# A nanobody against a thioesterase-like protein from Eremococcus coleocola

The chemical problem at this site is how to grip a surface made largely of charged side chains and exposed backbone. An N-terminal strand rich in lysine and glutamate lies beside the end of a helix, and polar groups on both must give up water to accept a binder.

The target is the fluoroacetyl-CoA-specific thioesterase-like domain-containing protein of Eremococcus coleocola: MKEIEKEFQVTPELSAAKMGSGQLEVLATPALIAMMENTAQDLLNGVLEAGQSSVGTQIQCNHLIASAIGSSIIVKARLIKEDQRFYSFELEAFDGENMIAKGSHQRAIINVEKFMAHL

The starting binder is a 124-residue nanobody: QVQLVESGGGLVQAGGSLRLSCAASGRGFSDYLMGWFRQAPGKEREFVAAIKDPPITKYYADSVKGRFTISRDNAKNTVYLQMNSLKPEDTAVYYCAAATSSIGYDRPEEYEYWGQGTQVTVSS

Backbone model:
């Protein structure tokens, strides 16, 4: 199984205050979750074929440490299970050497045209 | 158009380290997904690692996780593969490659440009 590492900047619009998820100028938990999901879907690009994509079906995140605006966040995702069209991931996020979050995630591979036609 | 030249291969004992370099010429280096592949005699070319930015994104094969590190210097148009804790099974010709998309980043057929390769030999 493959592993991905992806770097994100904490821009002002990703703060809890700006996103409405809290009052402080710190990295919002939902923004970190979006970084984590983005990293997992990017890892899955290695198994996709033409006309395919993936959709998230579950995500869990323990956001353990706050990060300042302007920080660089490293997200790591590792594929841990394949069950037919379902793929399960372990997720970790770092601010410098400090682990700021751990989580899990599941995605389903879909055919884009069919998926969009049934919305 | 991109031309790629690998260097830094050689003979090393197991447990040792090597650093491979891939110098790229041509415009748009920073827009490419840059990958390292390897091919041992009688085997298919296999994925090792890839890098793209922005944002800085690194992909690794499970077989090299924790031992190899890919990095990129856009000012020098160069990609590096730092190989630590080398094993005899790492013996192969290592190729640098470039692609315009990360779909299929671990599949050689998705890469448009290739270097000539550099031999890495790890003795027991």
């Amino acid at each position: 199984m493959k592993e991905i590492e992806k770097e994100f900047q904490v821009t002002p619009e990703l703060s809890a205050a700006k996103m409405g998820s809290g009052q402080l100028e710190v990295l919002a938990t939902p923004a970190l979750i979006a970084m984590m999901e983005n990293t997992a879907q990017d890892l899955l690009n290695g198994v996709l074929e033409a006309g395919q994509s993936s959709v998230g079906t579950q995500i869990q995140c323990n956001h353990l440490i706050a990060s300042a605006i302007g920080s660089s966040i490293i997200v790591k995702a590792r594929l841990i299970k394949e069950d037919q069209r379902f793929y399960s991931f372990e997720l970790e996020a770092f601010d410098g050497e400090n682990m700021i979050a751990k989580g899990s995630h599941q995605r389903a591979i879909i055919n884009v045209e069919k998926f969009m036609a049934h919305l | 158009q991109v031309q790629l030249v690998e260097s830094g291969g050689g003979l090393v004992q197991a447990g040792g380290s090597l650093r491979l370099s891939c110098a790229a010429s041509g415009r748009g280096f920073s827009d490419y997904l840059m990958g390292w592949f390897r091919q041992a005699p009688g085997k298919e070319r296999e994925f090792v690692a890839a890098i793209k930015d922005p944002p800085i994104t690194k992909y690794y094969a499970d077989s090299v996780k924790g031992r190899f590190t890919i990095s990129r210097d856009n000012a020098k148009n160069t990609v590096y593969l730092q190989m630590n804790s080398l094993k005899p099974e790492d013996t192969a010709v290592y190729y640098c490659a470039a692609a315009t998309s990360s779909i299929g980043y671990d599949r050689p057929e998705e890469y448009e440009y290739w270097g000539q390769g550099t031999q890495v030999t790890v003795s027991s």

Residues are numbered sequentially along each chain, with no antibody numbering scheme. All structures and outcomes here are computed, not measured.

At the start, the binder's CDR2 and adjoining framework run along the target strand, making backbone hydrogen bonds to Glu3, Glu5 and Glu7. Binder Lys52 and Tyr59 reach target Asp42 on the helix, while CDR3 covers the stretch from target Leu43 to Leu48 and meets Lys2. Each trial mutates the baseline, the best design up to that point.

## CDR3 and the end of the helix

Trial 1, G104N, is predicted to be a large regression from the baseline. Binder Gly104 makes a backbone hydrogen bond with target Asn45, and with asparagine here the complex cannot be reliably placed. The close approach probably leaves little room for a side chain, or requires a backbone conformation that favors glycine.

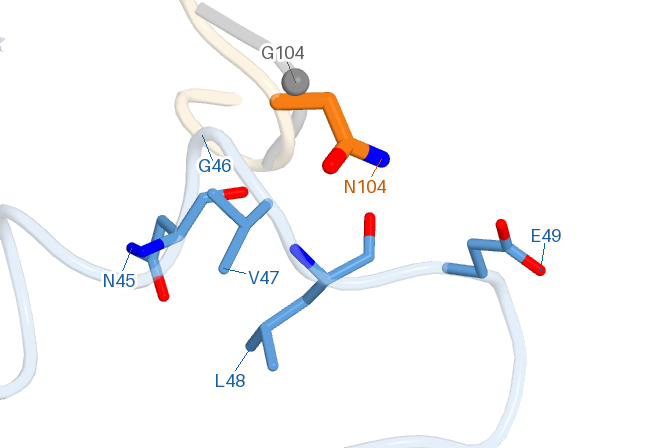
G104N laid onto the baseline pose near target Asn45, Gly46 and Leu48, with the old side chain in gray, the new one in orange and target residues in blue. Throughout, dashed lines are the polar contacts of just the one model drawn; the discussion ignores those that don't recur across predictions.

Trial 2, I103D, loosens the binder's predicted hold. Binder Ile103 rests against target Asn45, whereas aspartate finds no consistent partner. The hydrogen bonds from binder Ser102 and Gly104 to Asn45 also disappear, as does the contact of binder Tyr105 with target Leu43. A short, charged side chain may prefer water and unsettle the surrounding loop.

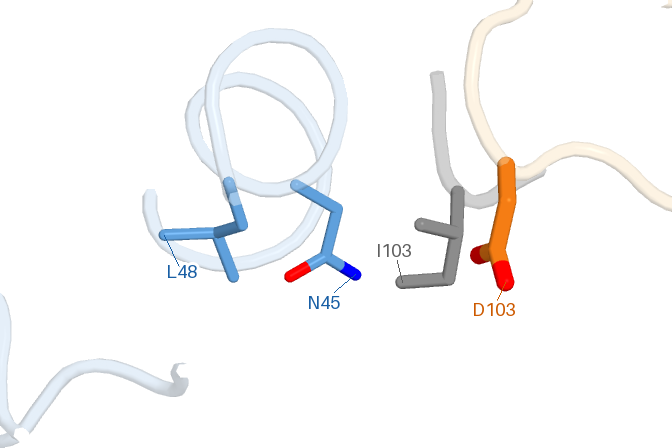
I103D with target Asn45 and Leu48.

In trial 3, the D106E variant is expected to associate more readily than the baseline. Glutamate keeps the aspartate's contact and salt bridge with target Lys2, and its extra methylene plausibly supplies the reach for a new contact with target Gly46. The gain comes despite lost hydrogen bonds from binder Ser102 to target Asn45 and from binder Arg107 to the Gly46 backbone. D106E joins the baseline.

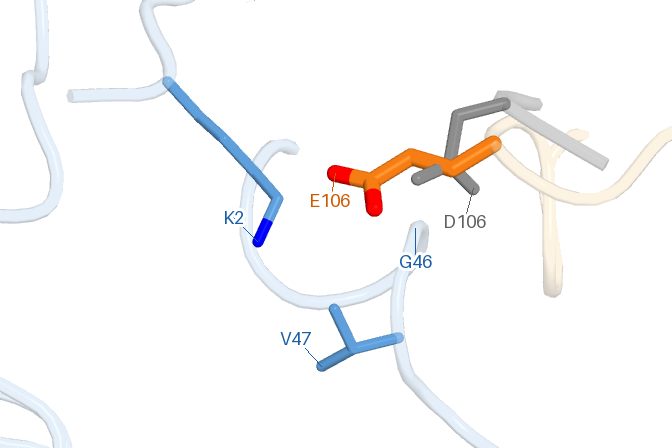
D106E with target Lys2, Gly46 and Val47.

Once G104N is made again in trial 4, now alongside Glu106, the modelled interaction is severely undermined. The baseline's backbone bond to target Asn45 again gives way to an uncertain binding arrangement, so the longer acid nearby offers no rescue.

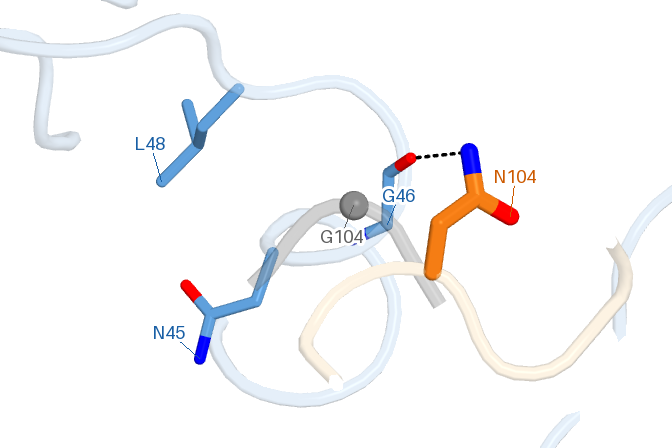
G104N with target Asn45, Gly46 and Leu48.

Trial 5, S102F, brings essentially no predicted change, and the baseline stands. Binder Ser102 now only grazes target Asp42, Asn45 and Gly46, and phenylalanine merely brushes Asn45. The position appears to lie at the rim, where a ring fits but finds little to bury.

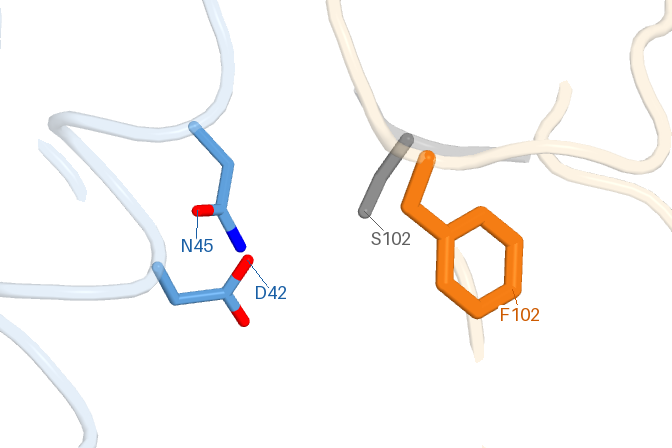
S102F with target Asp42 and Asn45.

Trial 6, Y105F, tightens the computed hold. The binder's ring stays against target Leu43, Asn45 and Gly46, giving up the hydroxyl's hydrogen bond to the Leu43 backbone. That bond may not repay the cost of stripping water from the hydroxyl. Elsewhere, binder Asp62 gains a backbone bond with target Met1, though it also sits near the like-charged target Glu3. Y105F is carried forward.

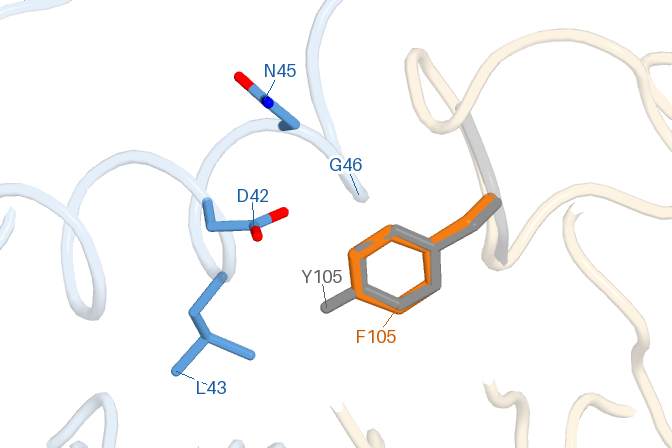
Y105F with target Leu43, Asn45 and Gly46.

In trial 7, the G104Y variant is predicted to associate far less readily. Tyrosine loses the backbone bond to target Asn45 and only skims Gly46 and Leu48. Binder Ile103 lets go of target Leu48, and binder Lys52 loses its salt bridge with target Asp42. Taken with the asparagine results, this suggests that a side chain at 104 keeps the loop from seating.

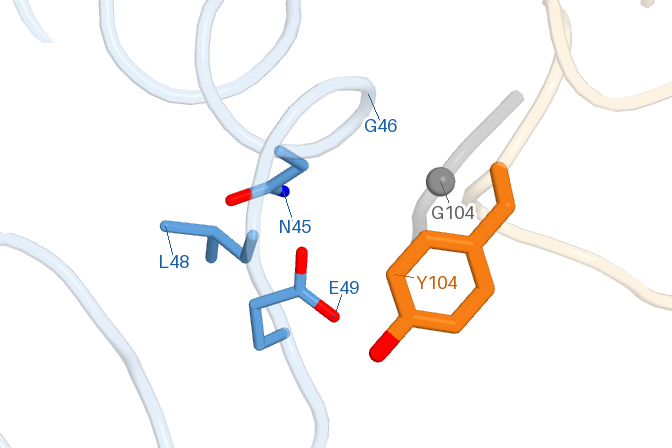
G104Y with target Asn45, Gly46 and Leu48.

Once R107L is made in trial 8, the predicted interaction is badly weakened. Binder Arg107 hydrogen-bonds to the backbone of target Leu48, while leucine manages only a glancing contact with Gly46, and binder Ile103 again leaves Leu48. Arginine's long reach and hydrogen-bond donors likely suit the exposed carbonyls at a helix end, to which leucine's side chain can donate nothing.

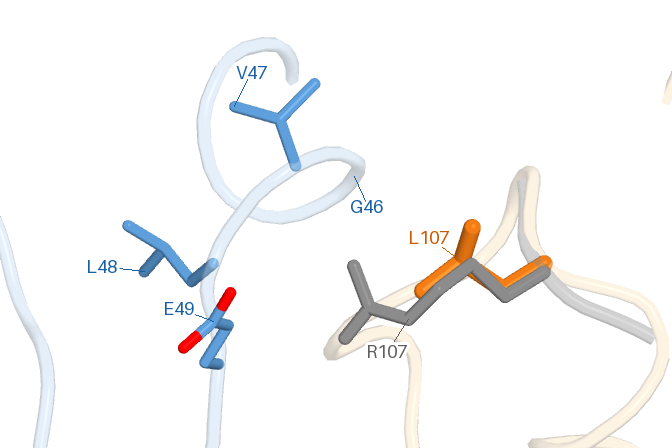
R107L with target Gly46, Val47 and Leu48.

Trial 9, F105N, is a computed regression. Asparagine makes a backbone hydrogen bond with target Gly46 but gives up the ring's contacts with Leu43, Asn45 and Gly46, and binder Glu106 loses touch with Gly46. With phenylalanine ahead of both tyrosine and asparagine, broad nonpolar coverage seems worth more here than a hydrogen bond.

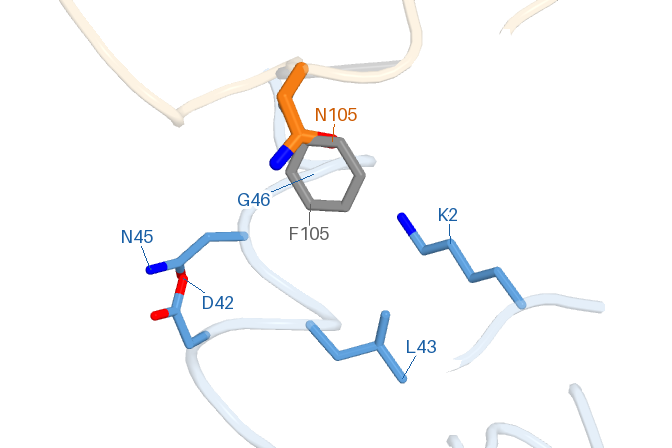
F105N with target Leu43, Asn45 and Gly46.

## CDR2 and the N-terminal strand

Trial 10, K58P, makes the predicted hold far looser. Binder Lys58 pairs through its backbone with target Glu5, and the proline variant yields no dependable model of the complex. Proline has no amide hydrogen and restricts the backbone, either of which could break the strand pairing.

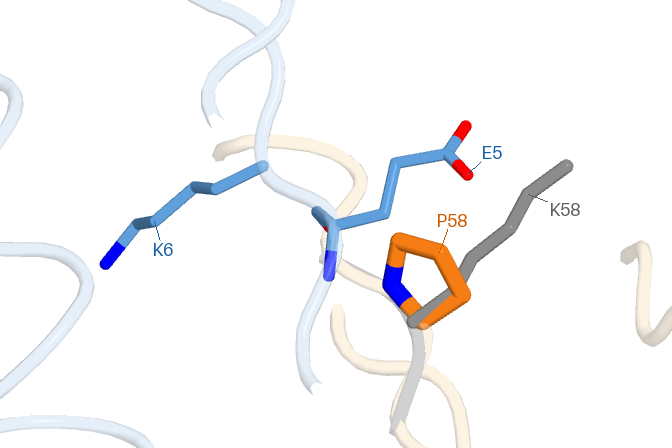
K58P laid onto the baseline pose beside target Glu5 and Lys6.

In trial 11, the Y59Q variant is expected to associate much less readily. Binder Tyr59 spans strand and helix, lying against target Ile4, Asp42 and Leu43 and hydrogen-bonding to Asp42. With glutamine, the binder's placement becomes uncertain. An amide can form hydrogen bonds, but it probably cannot replace a rigid ring over these hydrophobic side chains.

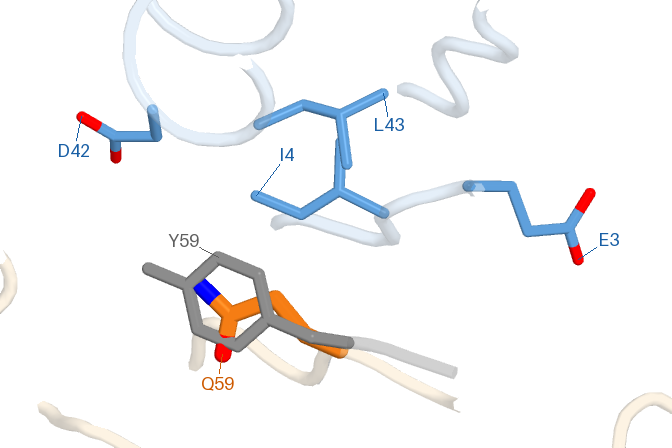
Y59Q with target Ile4, Asp42 and Leu43.

Once P55V is made in trial 12, the modelled interaction is undermined. Valine lies against target Lys6 just as binder Pro55 does, so the contacts do not explain the loss. Proline may help by holding the CDR2 turn in shape.

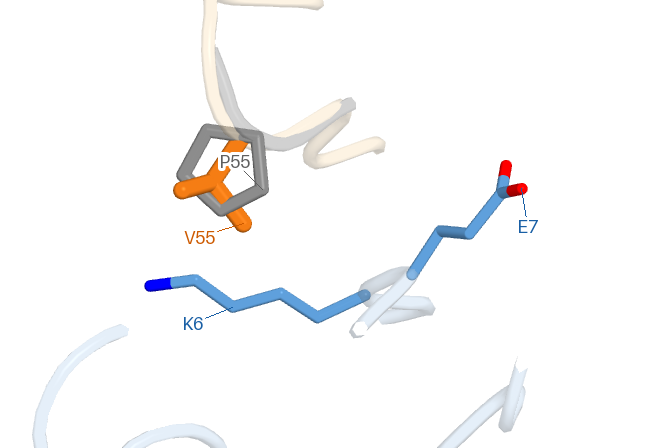
P55V with target Lys6 and Glu7.

## Across CDR2 and CDR3

Trial 13, I103P/E106S, is predicted to be a large regression. Proline trades binder Ile103's contacts with target Asn45 and Leu48 for a light touch on Asn45 and Gly46. Serine stays against target Lys2 and hydrogen-bonds to the Gly46 backbone, but has no salt bridge. Binder Gly104 and Phe105 both lose Asn45, and Phe105 picks up Lys2. The loop appears to shift, though neither mutation can be singled out.

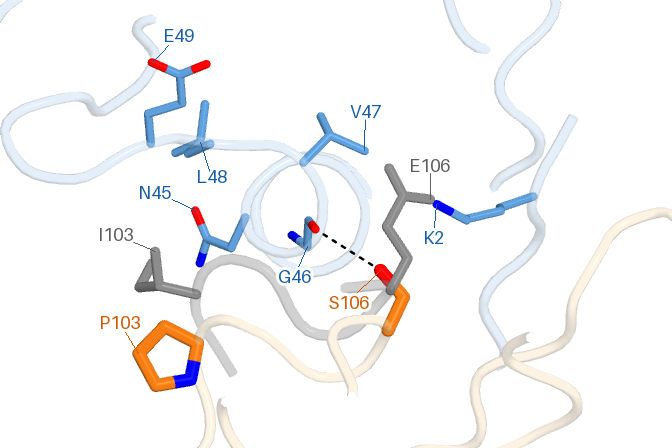
I103P/E106S with target Lys2, Asn45, Gly46 and Leu48.

Trial 14, P55S, greatly loosens the computed hold. Serine only brushes target Lys6 and Glu7, giving up proline's close contact with Lys6. Valine keeps that contact and costs less, which suggests that position 55 benefits from both a nonpolar surface against the lysine's carbon chain and proline's rigidity.

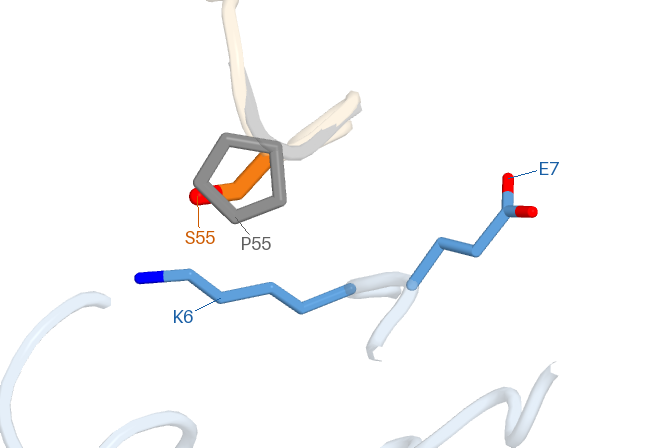
P55S with target Lys6 and Glu7.

In trial 15, the T57V/Y59F variant is predicted to associate less readily. Valine keeps binder Thr57's contacts with target Ile4 and Lys6. Phenylalanine retains target Ile4 and Leu43 but loses both the contact and the hydrogen bond with Asp42. Binder Lys52 also loses its salt bridge to Asp42, and binder Pro55 leaves Lys6. The missing tyrosine hydroxyl is a plausible cause, but T57V may contribute.

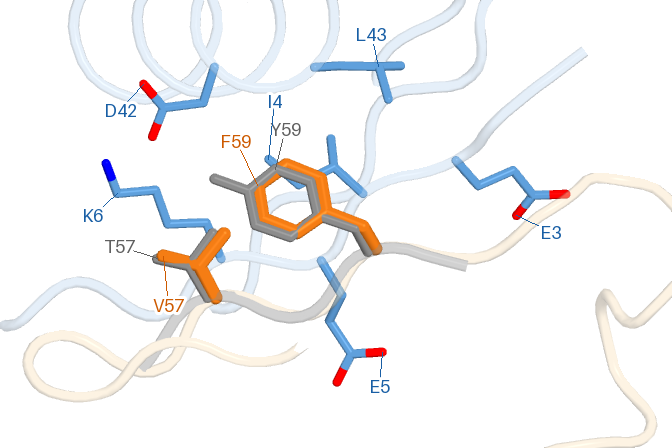
T57V/Y59F with target Ile4, Lys6, Asp42 and Leu43.

Once P55Y/I56R is made in trial 16, the predicted interaction is severely undermined. In the baseline, binder Pro55 meets target Lys6 and binder Ile56 pairs through its backbone with target Glu7, whereas the variant has no trustworthy bound model. Losing proline is costly in the single mutants, so this says little about arginine at 56.

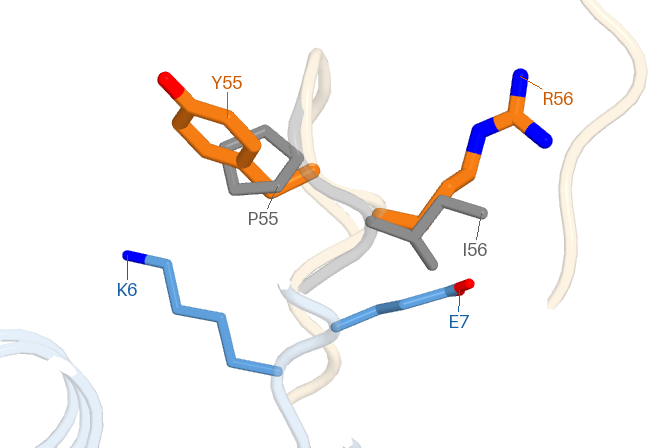
P55Y/I56R laid onto the baseline pose beside target Lys6 and Glu7.

Trial 17, S102P/E106L, is a predicted improvement and becomes the baseline. Proline, like the serine before it, only grazes target Asn45 and Gly46. Leucine gives up the salt bridge with target Lys2, keeps contact with Lys2 and Gly46, and adds a backbone hydrogen bond to Gly46. Binder Ala61 also comes against Lys2. Leucine may suit the lysine's carbon chain and proline may stiffen CDR3, but their contributions are not separated.

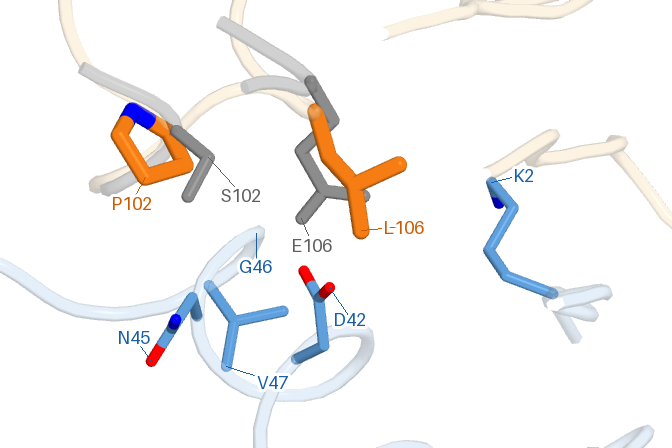
S102P/E106L with target Lys2, Asn45 and Gly46.

Trial 18, I56P, leaves the predicted hold far looser. Binder Ile56 makes a backbone hydrogen bond with target Glu7, and with proline the complex cannot be modelled with confidence. As at position 58, proline probably disrupts the pairing along the strand.

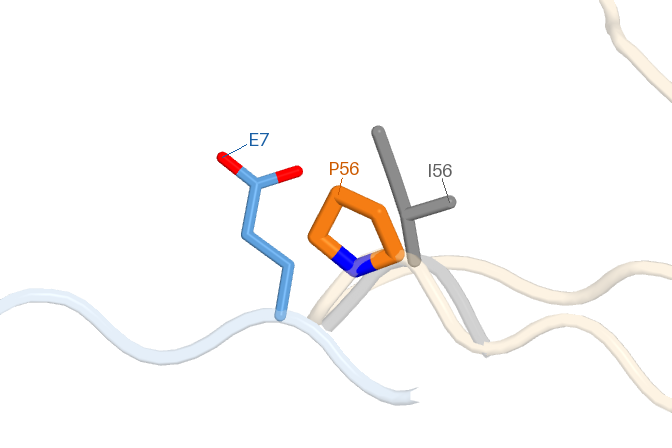
I56P with target Glu7.

## The resulting interface

The best design comes from trial 17 and differs from the start by S102P/Y105F/D106L, all in CDR3. It has a confidently modelled interface and is predicted to bind far better than the starting nanobody.

Its sequence is: QVQLVESGGGLVQAGGSLRLSCAASGRGFSDYLMGWFRQAPGKEREFVAAIKDPPITKYYADSVKGRFTISRDNAKNTVYLQMNSLKPEDTAVYYCAAATSPIGFLRPEEYEYWGQGTQVTVSS

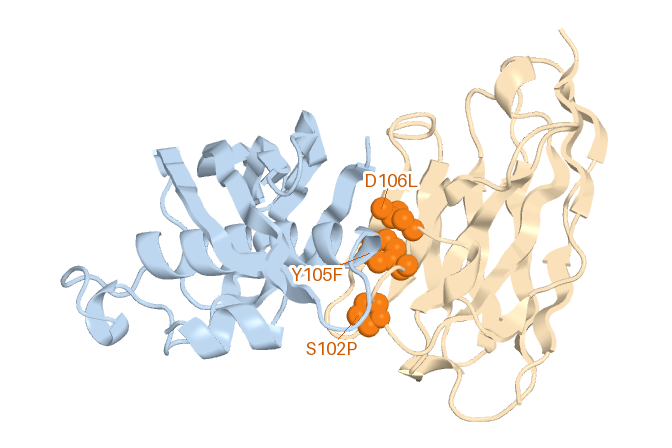
The whole final complex, with the target in pale blue, the binder in pale orange and the side chains that differ from the start as orange spheres.

## What the target wants

Along the strand, the predictions favor intact backbone pairing of binder Ile56, Lys58 and Tyr60 with target Glu7, Glu5 and Glu3, and disfavor proline at 56 or 58. At binder position 55, beside target Lys6, they prefer proline to valine and especially to serine. They also favor tyrosine at 59, whose ring covers target Ile4 and Leu43 while it shares Asp42 with binder Lys52.

At the helix end, the predictions favor a close fit to the target backbone: isoleucine at binder position 103 against target Asn45 and Leu48, glycine at 104, phenylalanine at 105 over Leu43 and Gly46, and arginine at 107 bonding to the backbone of Val47 and Leu48. Position 106 does best with a side chain that reaches both target Lys2 and Gly46, and the salt bridge is dispensable, at least with leucine there and proline at the tolerant position 102. The changes to avoid in this loop are an acid at 103, a side chain at 104, a small polar residue at 105 and the loss of hydrogen-bond donors at 107.